Mutating a nanobody against a DUF3572 protein

The target was a DUF3572 domain-containing protein from Kiloniellaceae, possibly one domain of a longer chain.

Target sequence: MISEKEQAEQLAASALSWIAQDPDRLGRFLAICGVGPAEIRERVGDPAFMGGILDFLLAHEPDLIEFAEWAGVEPSFPMQIRPALPGGEDYHYS

The binder was a 120-residue nanobody.

Starting sequence: EVQLAESGGGLVEPGGSLRLSCAASGRTSSIGRMGWGRQAPGKQRELVATINPVDTTNYVDSVKGRFTISRDNAKNTVYLQMNSLKPEDTAVYYCNARPSRRKGRYYDSWGQGTQVTVSS

The predicted pose of the binder on its target:
């Protein structure tokens, strides 16, 4: 069993790969994050950026559900693991 | 596109073991969940083991404790270790993957299958 931090990083990496497969979704992600496509390669190892990838999914339930089906994870898992990455410590689950 | 190639099937005695391998090629970065299904003669294909991108595994009750799914991300390869094989495990075993499509959808992709026969 890998640590929660490692799970969150793996999930975020998988989520980014999934986002990148759809041009419209990728465009929305880049616009929200305020980054260009080239910056993704520079940021991909940054845990704070990884947290932002999960935040993108958590902000739009249809994307979250579709991602969860594709990945084979529970739809609740990204929210549960979000606190393991920077910026998730103050999450109050509603 | 994603291509899946299975290997490792064969004839084995009850109680024996086999290890199946599935090599993925093509757009492998688009693959999410992977797994193994099987189809016995006259039955519907059933998914028996899955593994997700965070290495969580799931099994149907009939194989739990006897089968182990694992993967090697560096080689885009998934394995099914089958121990304590029973005649009831006789089936064609298919590798399964969920590649994403353009436009944000996904589909299940299946390999060609490898025959496993458990017989004395």
């Amino acid at each position: 069993m890998i640590s929660e931090k490692e799970q969150a990083e793996q999930l975020a990496a998988s989520a980014l790969s999934w986002i990148a497969q759809d041009p419209d979704r990728l465009g929305r992600f880049l616009a929200i994050c305020g980054v260009g496509p080239a910056e993704i390669r520079e940021r991909v190892g940054d845990p704070a950026f990884m947290g932002g990838i999960l935040d993108f999914l958590l902000a739009h339930e249809p994307d979250l559900i579709e991602f969860a089906e594709w990945a084979g994870v529970e739809p609740s898992f990204p929210m549960q693991i979000r606190p393991a990455l920077p910026g998730g410590e103050d999450y109050h689950y509603s | 596109e994603v291509q899946l190639a299975e290997s490792g099937g064969g004839l084995v005695e009850p109680g024996g073991s086999l290890r199946l391998s599935c090599a993925a090629s093509g757009r492998t970065s688009s693959i999410g969940r992977m797994g193994w299904g099987r189809q016995a003669p006259g039955k519907q294909r059933e998914l028996v083991a899955t593994i997700n991108p965070v290495d969580t595994t799931n099994y149907v009750d009939s194989v739990k404790g006897r089968f182990t799914i694992s993967r090697d991300n560096a080689k885009n390869t998934v394995y099914l270790q089958m121990n304590s094989l029973k005649p009831e495990d006789t089936a064609v075993y298919y590798c399964n993957a969920r590649p994403s499509r353009r436009k944000g959808r996904y589909y299940d992709s299946w390999g060609q299958g490898t025959q496993v026969t458990v017989s004395s």

The site on the target comprised helical residues from Gln7 to Gln21, along with Glu69, Trp70, Ala71, Phe77 and neighbouring loop residues such as Gly72. All complexes were modelled, so structures and binding outcomes alike are predictions rather than measurements.

Numbering runs sequentially along each chain, not by an antibody scheme. Mutated positions belong to the binder and their contact partners to the target. Each mutant was made from the current lead, initially the starting design.

1. G32A changed a CDR1 glycine that grazed Trp70 and Ala71, while Y106V replaced a CDR3 tyrosine that hydrogen-bonded to Glu69 and lay against Glu69 and Trp70. Against the current lead, the mutant lost heavily on predicted affinity. No reliable pose emerged, and neither mutation could be singled out.

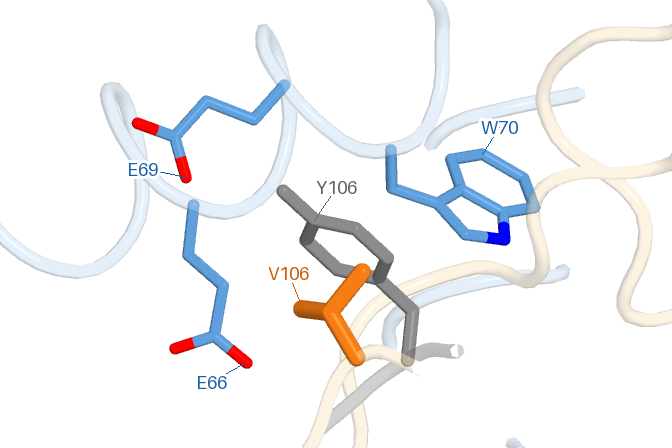
Y106V overlaid on the earlier pose near Glu66, Glu69 and Trp70, with the old side chain gray, the new one orange and target residues blue. Only one of the repeated predictions is pictured each time, with dashes for its possible hydrogen bonds; a bond that most other predictions lack is treated as absent in the text.

2. R33I and Y106K came next. In CDR1, Arg33 had shared a backbone-to-backbone hydrogen bond with Trp70 and rested on Gly72, and Tyr106 had engaged Glu69 and Trp70. The pair left the modelled hold much looser. The placement was uncertain, so there was no evidence that the lysine paired with the acidic Glu69.

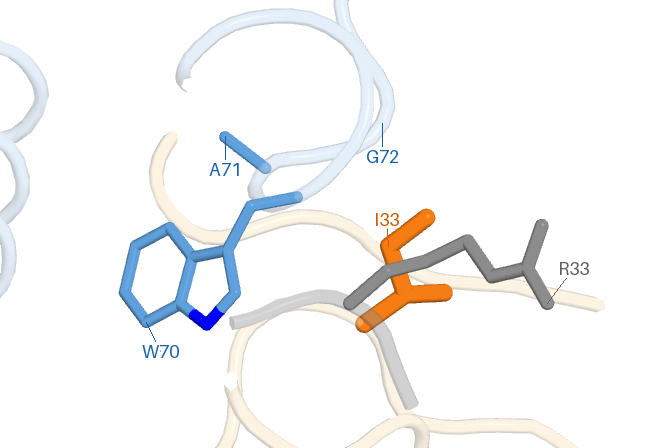
R33I beside the target's Trp70, Ala71 and Gly72.

3. S29R altered a CDR1 serine with a backbone hydrogen bond to Ser17. R98Y removed a CDR3 arginine that hydrogen-bonded to Glu69's backbone and both bonded to and packed against Trp70. The binder showed a large loss in predicted affinity, with no dependable pose. Either bulky newcomer might have fitted poorly.

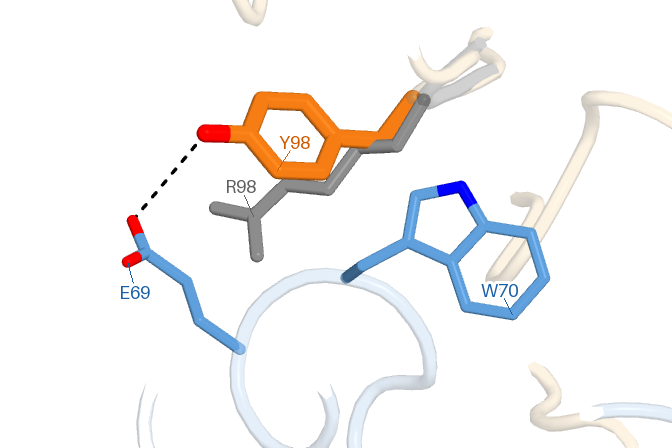
R98Y beside the target's Glu69 and Trp70.

4. G104E replaced a CDR3 glycine that made a backbone hydrogen bond to Asp22. It greatly hindered predicted binding, and the complex could not be modelled convincingly. Glutamate may have been repelled by the target's acidic Asp22, or the loop may have needed glycine's backbone freedom.

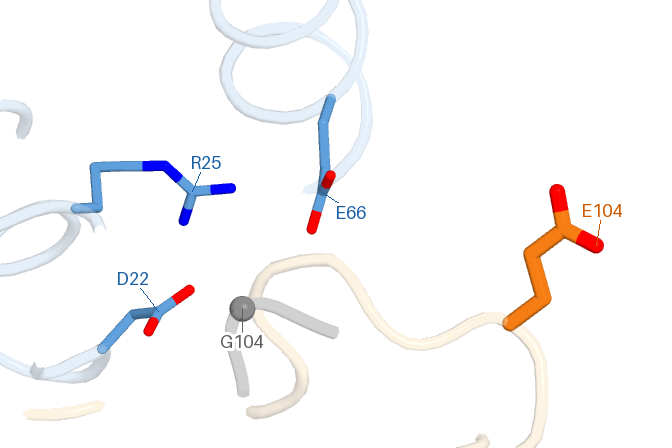
G104E overlaid on the earlier pose near the target's Asp22, Arg25 and Glu66.

5. R33Y changed the arginine at Trp70 and Gly72, and Y106F removed the hydroxyl from the tyrosine bonded to Glu69. The mutant roughly tied on predicted affinity and was not kept. Tyr33 retained the backbone bond and added Ala71, while Phe106 lay against Glu66, Glu69 and Trp70. This extra packing perhaps offset the loss of the Glu69 bond, binder Asn52's packing and binder Gly104's bond to Asp22.

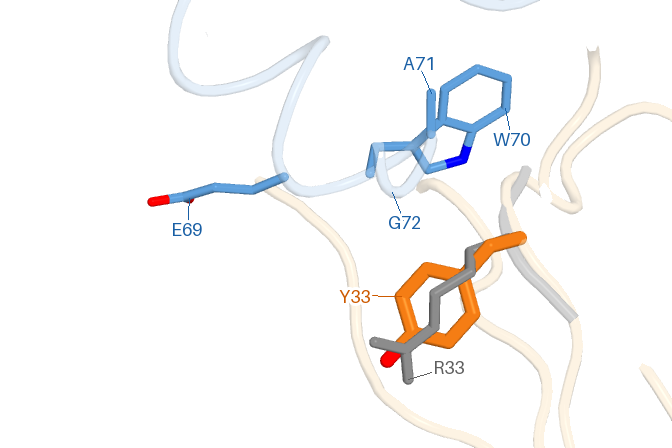
R33Y beside the target's Glu69, Trp70, Ala71 and Gly72.

6. N52I replaced a CDR2 asparagine that hydrogen-bonded to Gly72's backbone and touched Gly72 and Val73. K103H changed a CDR3 lysine that only brushed Asp22. Together they left the computed grip far weaker, without a trustworthy pose. Isoleucine cannot make a side-chain hydrogen bond, a plausible cause, although it was not tested alone.

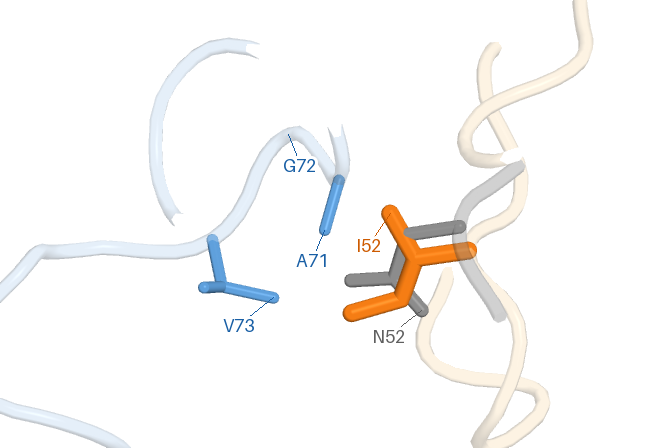
N52I beside the target's Ala71, Gly72 and Val73.

7. S29T and R33K were conservative swaps at residues with backbone bonds to Ser17 and Trp70, respectively. Predicted affinity fell sharply, and the binder found no clear placement. The old contacts do not explain this, since both new residues could in principle make the same bonds.

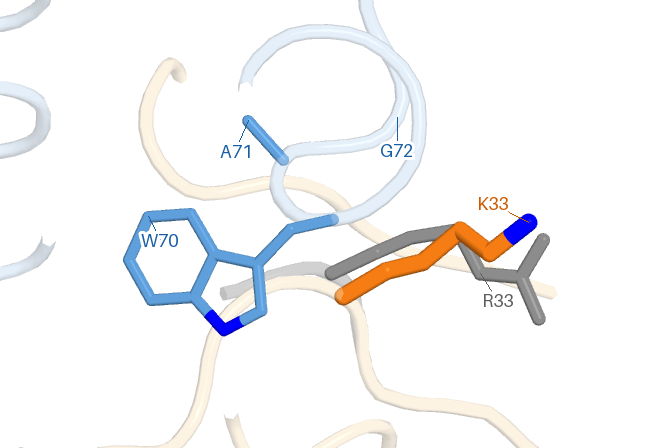
R33K beside the target's Trp70, Ala71 and Gly72.

8. R33A trimmed the arginine lying on Gly72, and Y106Q replaced the ring against Glu69 and Trp70 with an amide. The combination badly hurt predicted binding and gave no credible pose. Losing two large side chains around Trp70 may have been too much, but their effects could not be separated.

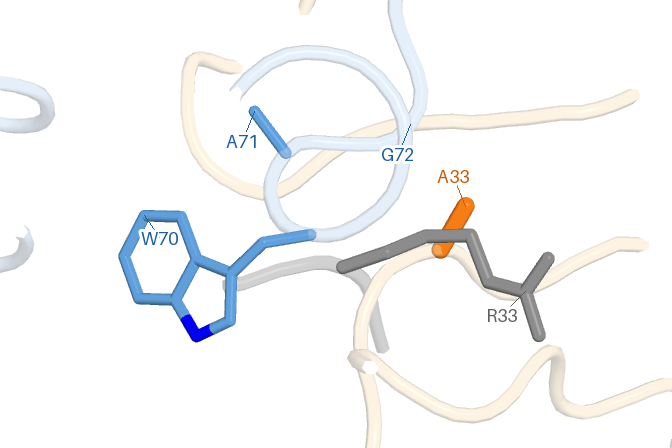
R33A beside the target's Trp70, Ala71 and Gly72.

9. R101P and K103S changed CDR3 residues that had only slight contact with Gln21 and Asp22, respectively. The mutant lost by a wide margin on predicted affinity, and its pose was unresolved. Proline may have distorted the loop, or removing two positive charges may have reduced attraction to this acidic target.

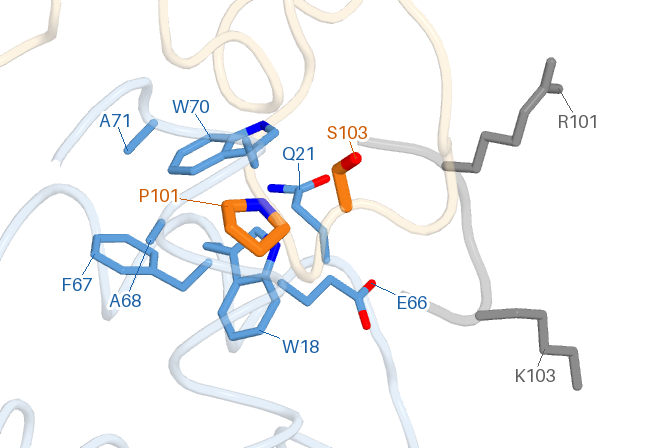
R101P and K103S overlaid on the earlier pose near the target's Trp18, Gln21, Glu66 and Trp70.

10. S30R enlarged a CDR1 serine that sat against Gln21 and made a backbone bond to Trp70, while Y106R replaced the tyrosine at Glu69 and Trp70. The modelled hold became much looser, with no settled pose. Arginine may have been too large for position 30, though either mutation could have been responsible.

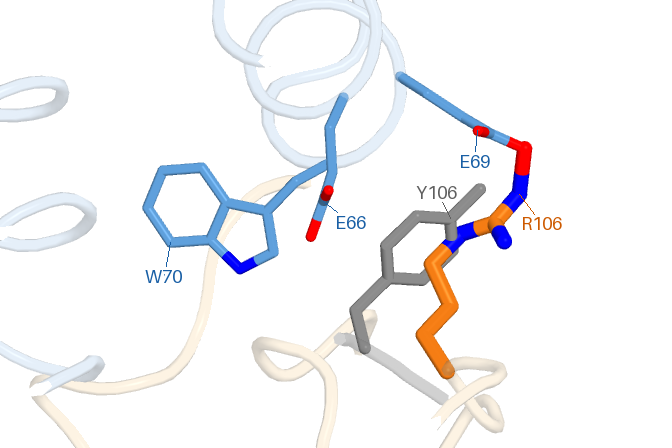
Y106R beside the target's Glu66, Glu69 and Trp70.

11. S30A removed the hydroxyl from that same serine, and P53V replaced a CDR2 proline resting on Ser14 and Ala71. The binder showed a large gain in predicted affinity and became the current lead. Ala30 kept serine's contacts, while Val53 added packing on Trp70 and a backbone-to-backbone bond with Ala71. Unlike proline, valine has a backbone NH to donate, which may explain the gain, although the mutations were not separated. Binder Asp55 also gained a bond to Gln10, while contacts with Gln7, Asp22 and Val73 lapsed.

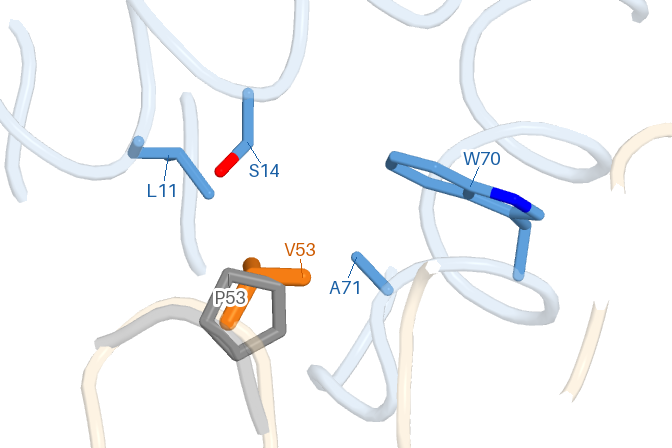
P53V beside the target's Leu11, Ser14, Trp70 and Ala71.

12. R33Y, at Trp70 and Gly72, was paired with V53M, which lengthened the valine touching Ser14, Trp70 and Ala71. The pair strongly hindered predicted binding. Both positions kept their contacts, and new bonds to Gln21 appeared, but binder Arg98 lost its bonds and packing at Glu69 and Trp70. The new side chains may have displaced this likely anchor.

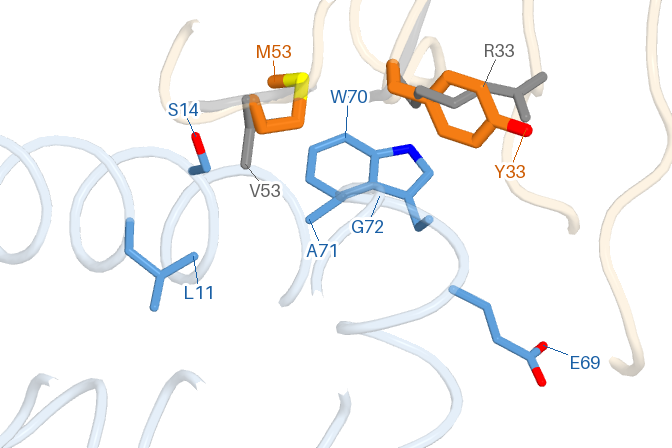
V53M and R33Y near the target's Ser14, Glu69, Trp70, Ala71 and Gly72.

13. R98D reversed the charge of the arginine engaging Glu69 and Trp70. Against the current lead, it lost on predicted affinity. Asp98 hardly reached either residue, and binder Asp55 and Ser100 lost their contacts with Gln10 and Gln21. A short, negative side chain was probably a poor match for Glu69's backbone carbonyl and Trp70's broad ring.

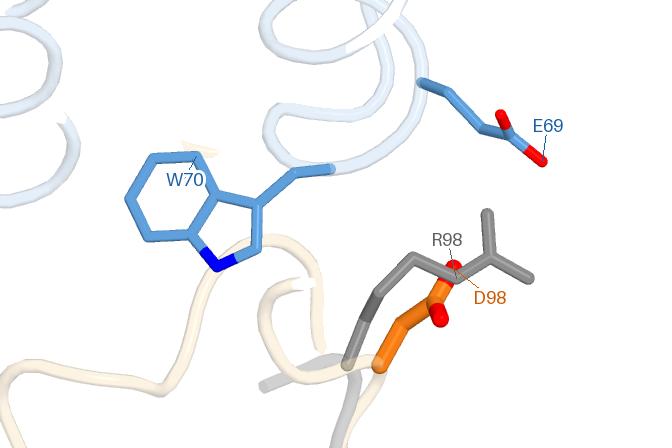
R98D beside the target's Glu69 and Trp70.

14. R27K changed a CDR1 arginine hydrogen-bonded to Gln21, and V53I enlarged the valine at Ser14, Trp70 and Ala71. They left the predicted hold looser. Ile53 kept its contacts and added a backbone bond to Gln10, but Lys27 made no lasting contact and binder Ser100 left Gln21. Weaker engagement of Gln21 is a possible explanation.

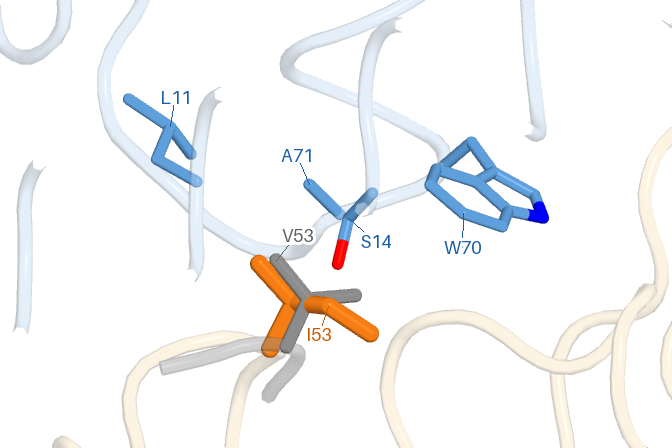
V53I beside the target's Leu11, Ser14, Trp70 and Ala71.

15. Y106Q was made alone, in a lead whose Tyr106 now only skimmed Glu69. The binder gained predicted affinity, and this mutant became the current lead. Gln106 touched Glu69 just as lightly, so the contacts do not explain the gain. The same mutation had fared poorly in mutant 8, with R33A and an earlier lead, showing how much context can matter.

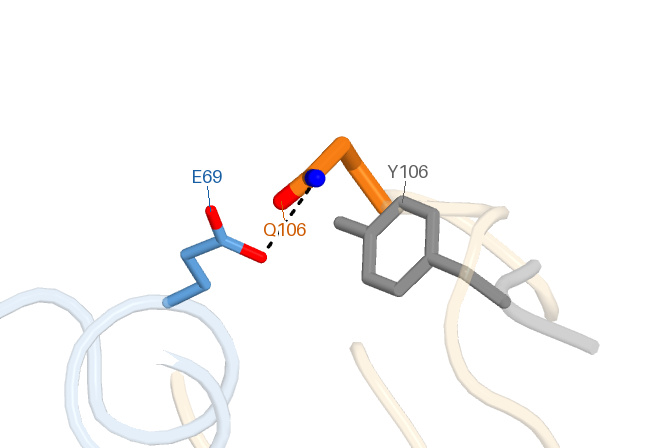
Y106Q beside the target's Glu69, with the old binder overlaid on the new pose.

16. D55S removed a CDR2 aspartate hydrogen-bonded to Gln10, and S100A changed a CDR3 serine lying against Gln21. The pair helped predicted binding and was carried forward. Ser55 scarcely touched Gln10, while Ala100 packed against both Gln21 and Trp70. Binder Ala30 gained packing on Ser17 but lost its bond to Trp70. Snugger nonpolar packing or the removal of a negative charge could account for the gain.

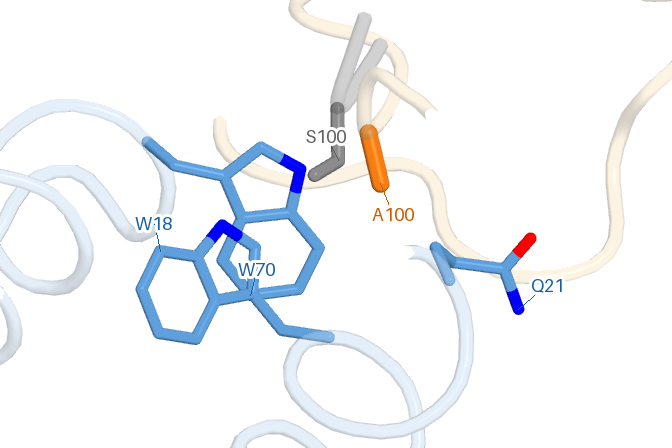
S100A beside the target's Trp18, Gln21 and Trp70.

17. V54K replaced a CDR2 valine nestled among Gln7, Gln10, Leu11 and Phe77. The mutant lost heavily on predicted affinity and had no reliable pose. A long, charged side chain was probably unsuited to the hydrophobic surface of Leu11 and Phe77.

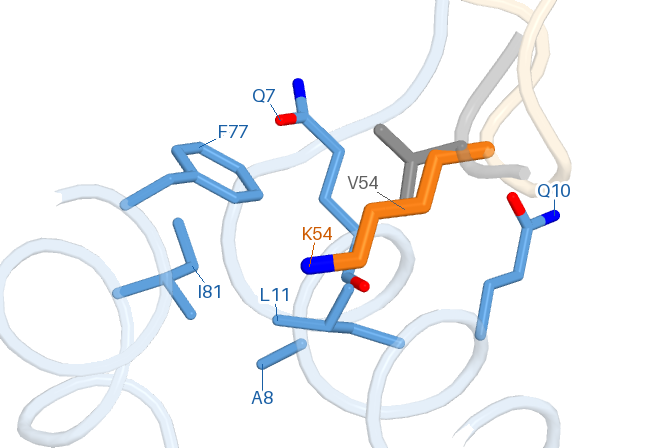
V54K overlaid on the earlier pose near the target's Gln7, Gln10, Leu11 and Phe77.

18. R33Y, at Trp70 and Gly72, accompanied V54P, at the valine against Leu11 and Phe77. The computed hold was far looser, and the placement was uncertain. Proline may have bent CDR2 away from that patch, but a contribution from Tyr33 could not be excluded.

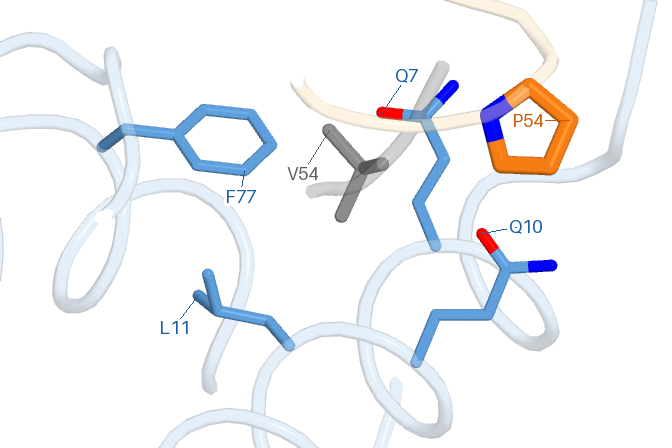
V54P overlaid on the earlier pose near the target's Gln7, Gln10, Leu11 and Phe77.

Mutant 16 was the best design overall, carrying S30A, P53V, D55S, S100A and Y106Q. Its predicted binding was far better than that of the starting design, and its interface was modelled with confidence.

Final sequence: EVQLAESGGGLVEPGGSLRLSCAASGRTSAIGRMGWGRQAPGKQRELVATINVVSTTNYVDSVKGRFTISRDNAKNTVYLQMNSLKPEDTAVYYCNARPARRKGRQYDSWGQGTQVTVSS

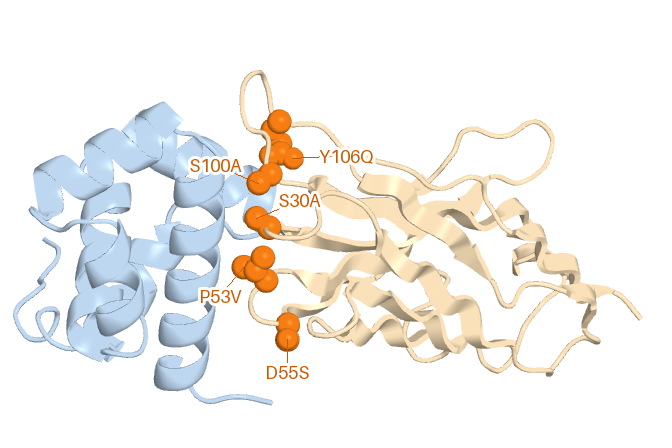
The final complex, with the target pale blue, the binder pale orange and side chains that differ from the start as orange spheres.

The predictions favor a binder that surrounds the target's Trp70 and hydrogen-bonds to the backbone from Glu69 to Gly72. Binder Arg33, Asn52, Val53 and Arg98 supplied those bonds, with the long, positive Arg98 also packing on Trp70. The models also favor compact nonpolar side chains: valine at 53, valine at 54 against Leu11 and Phe77, and alanines at 30 and 100 beside Gln21. Serine at 55 and glutamine at 106 suited the final design, although the reasons were less clear.

The clearest things to avoid, according to the predictions, are acidic residues at binder positions 98 and 104 and lysine at 54. Larger side chains at 30 or 53, prolines at 54 or 101, and replacements for Arg33 also call for caution, though these were tested only alongside other mutations.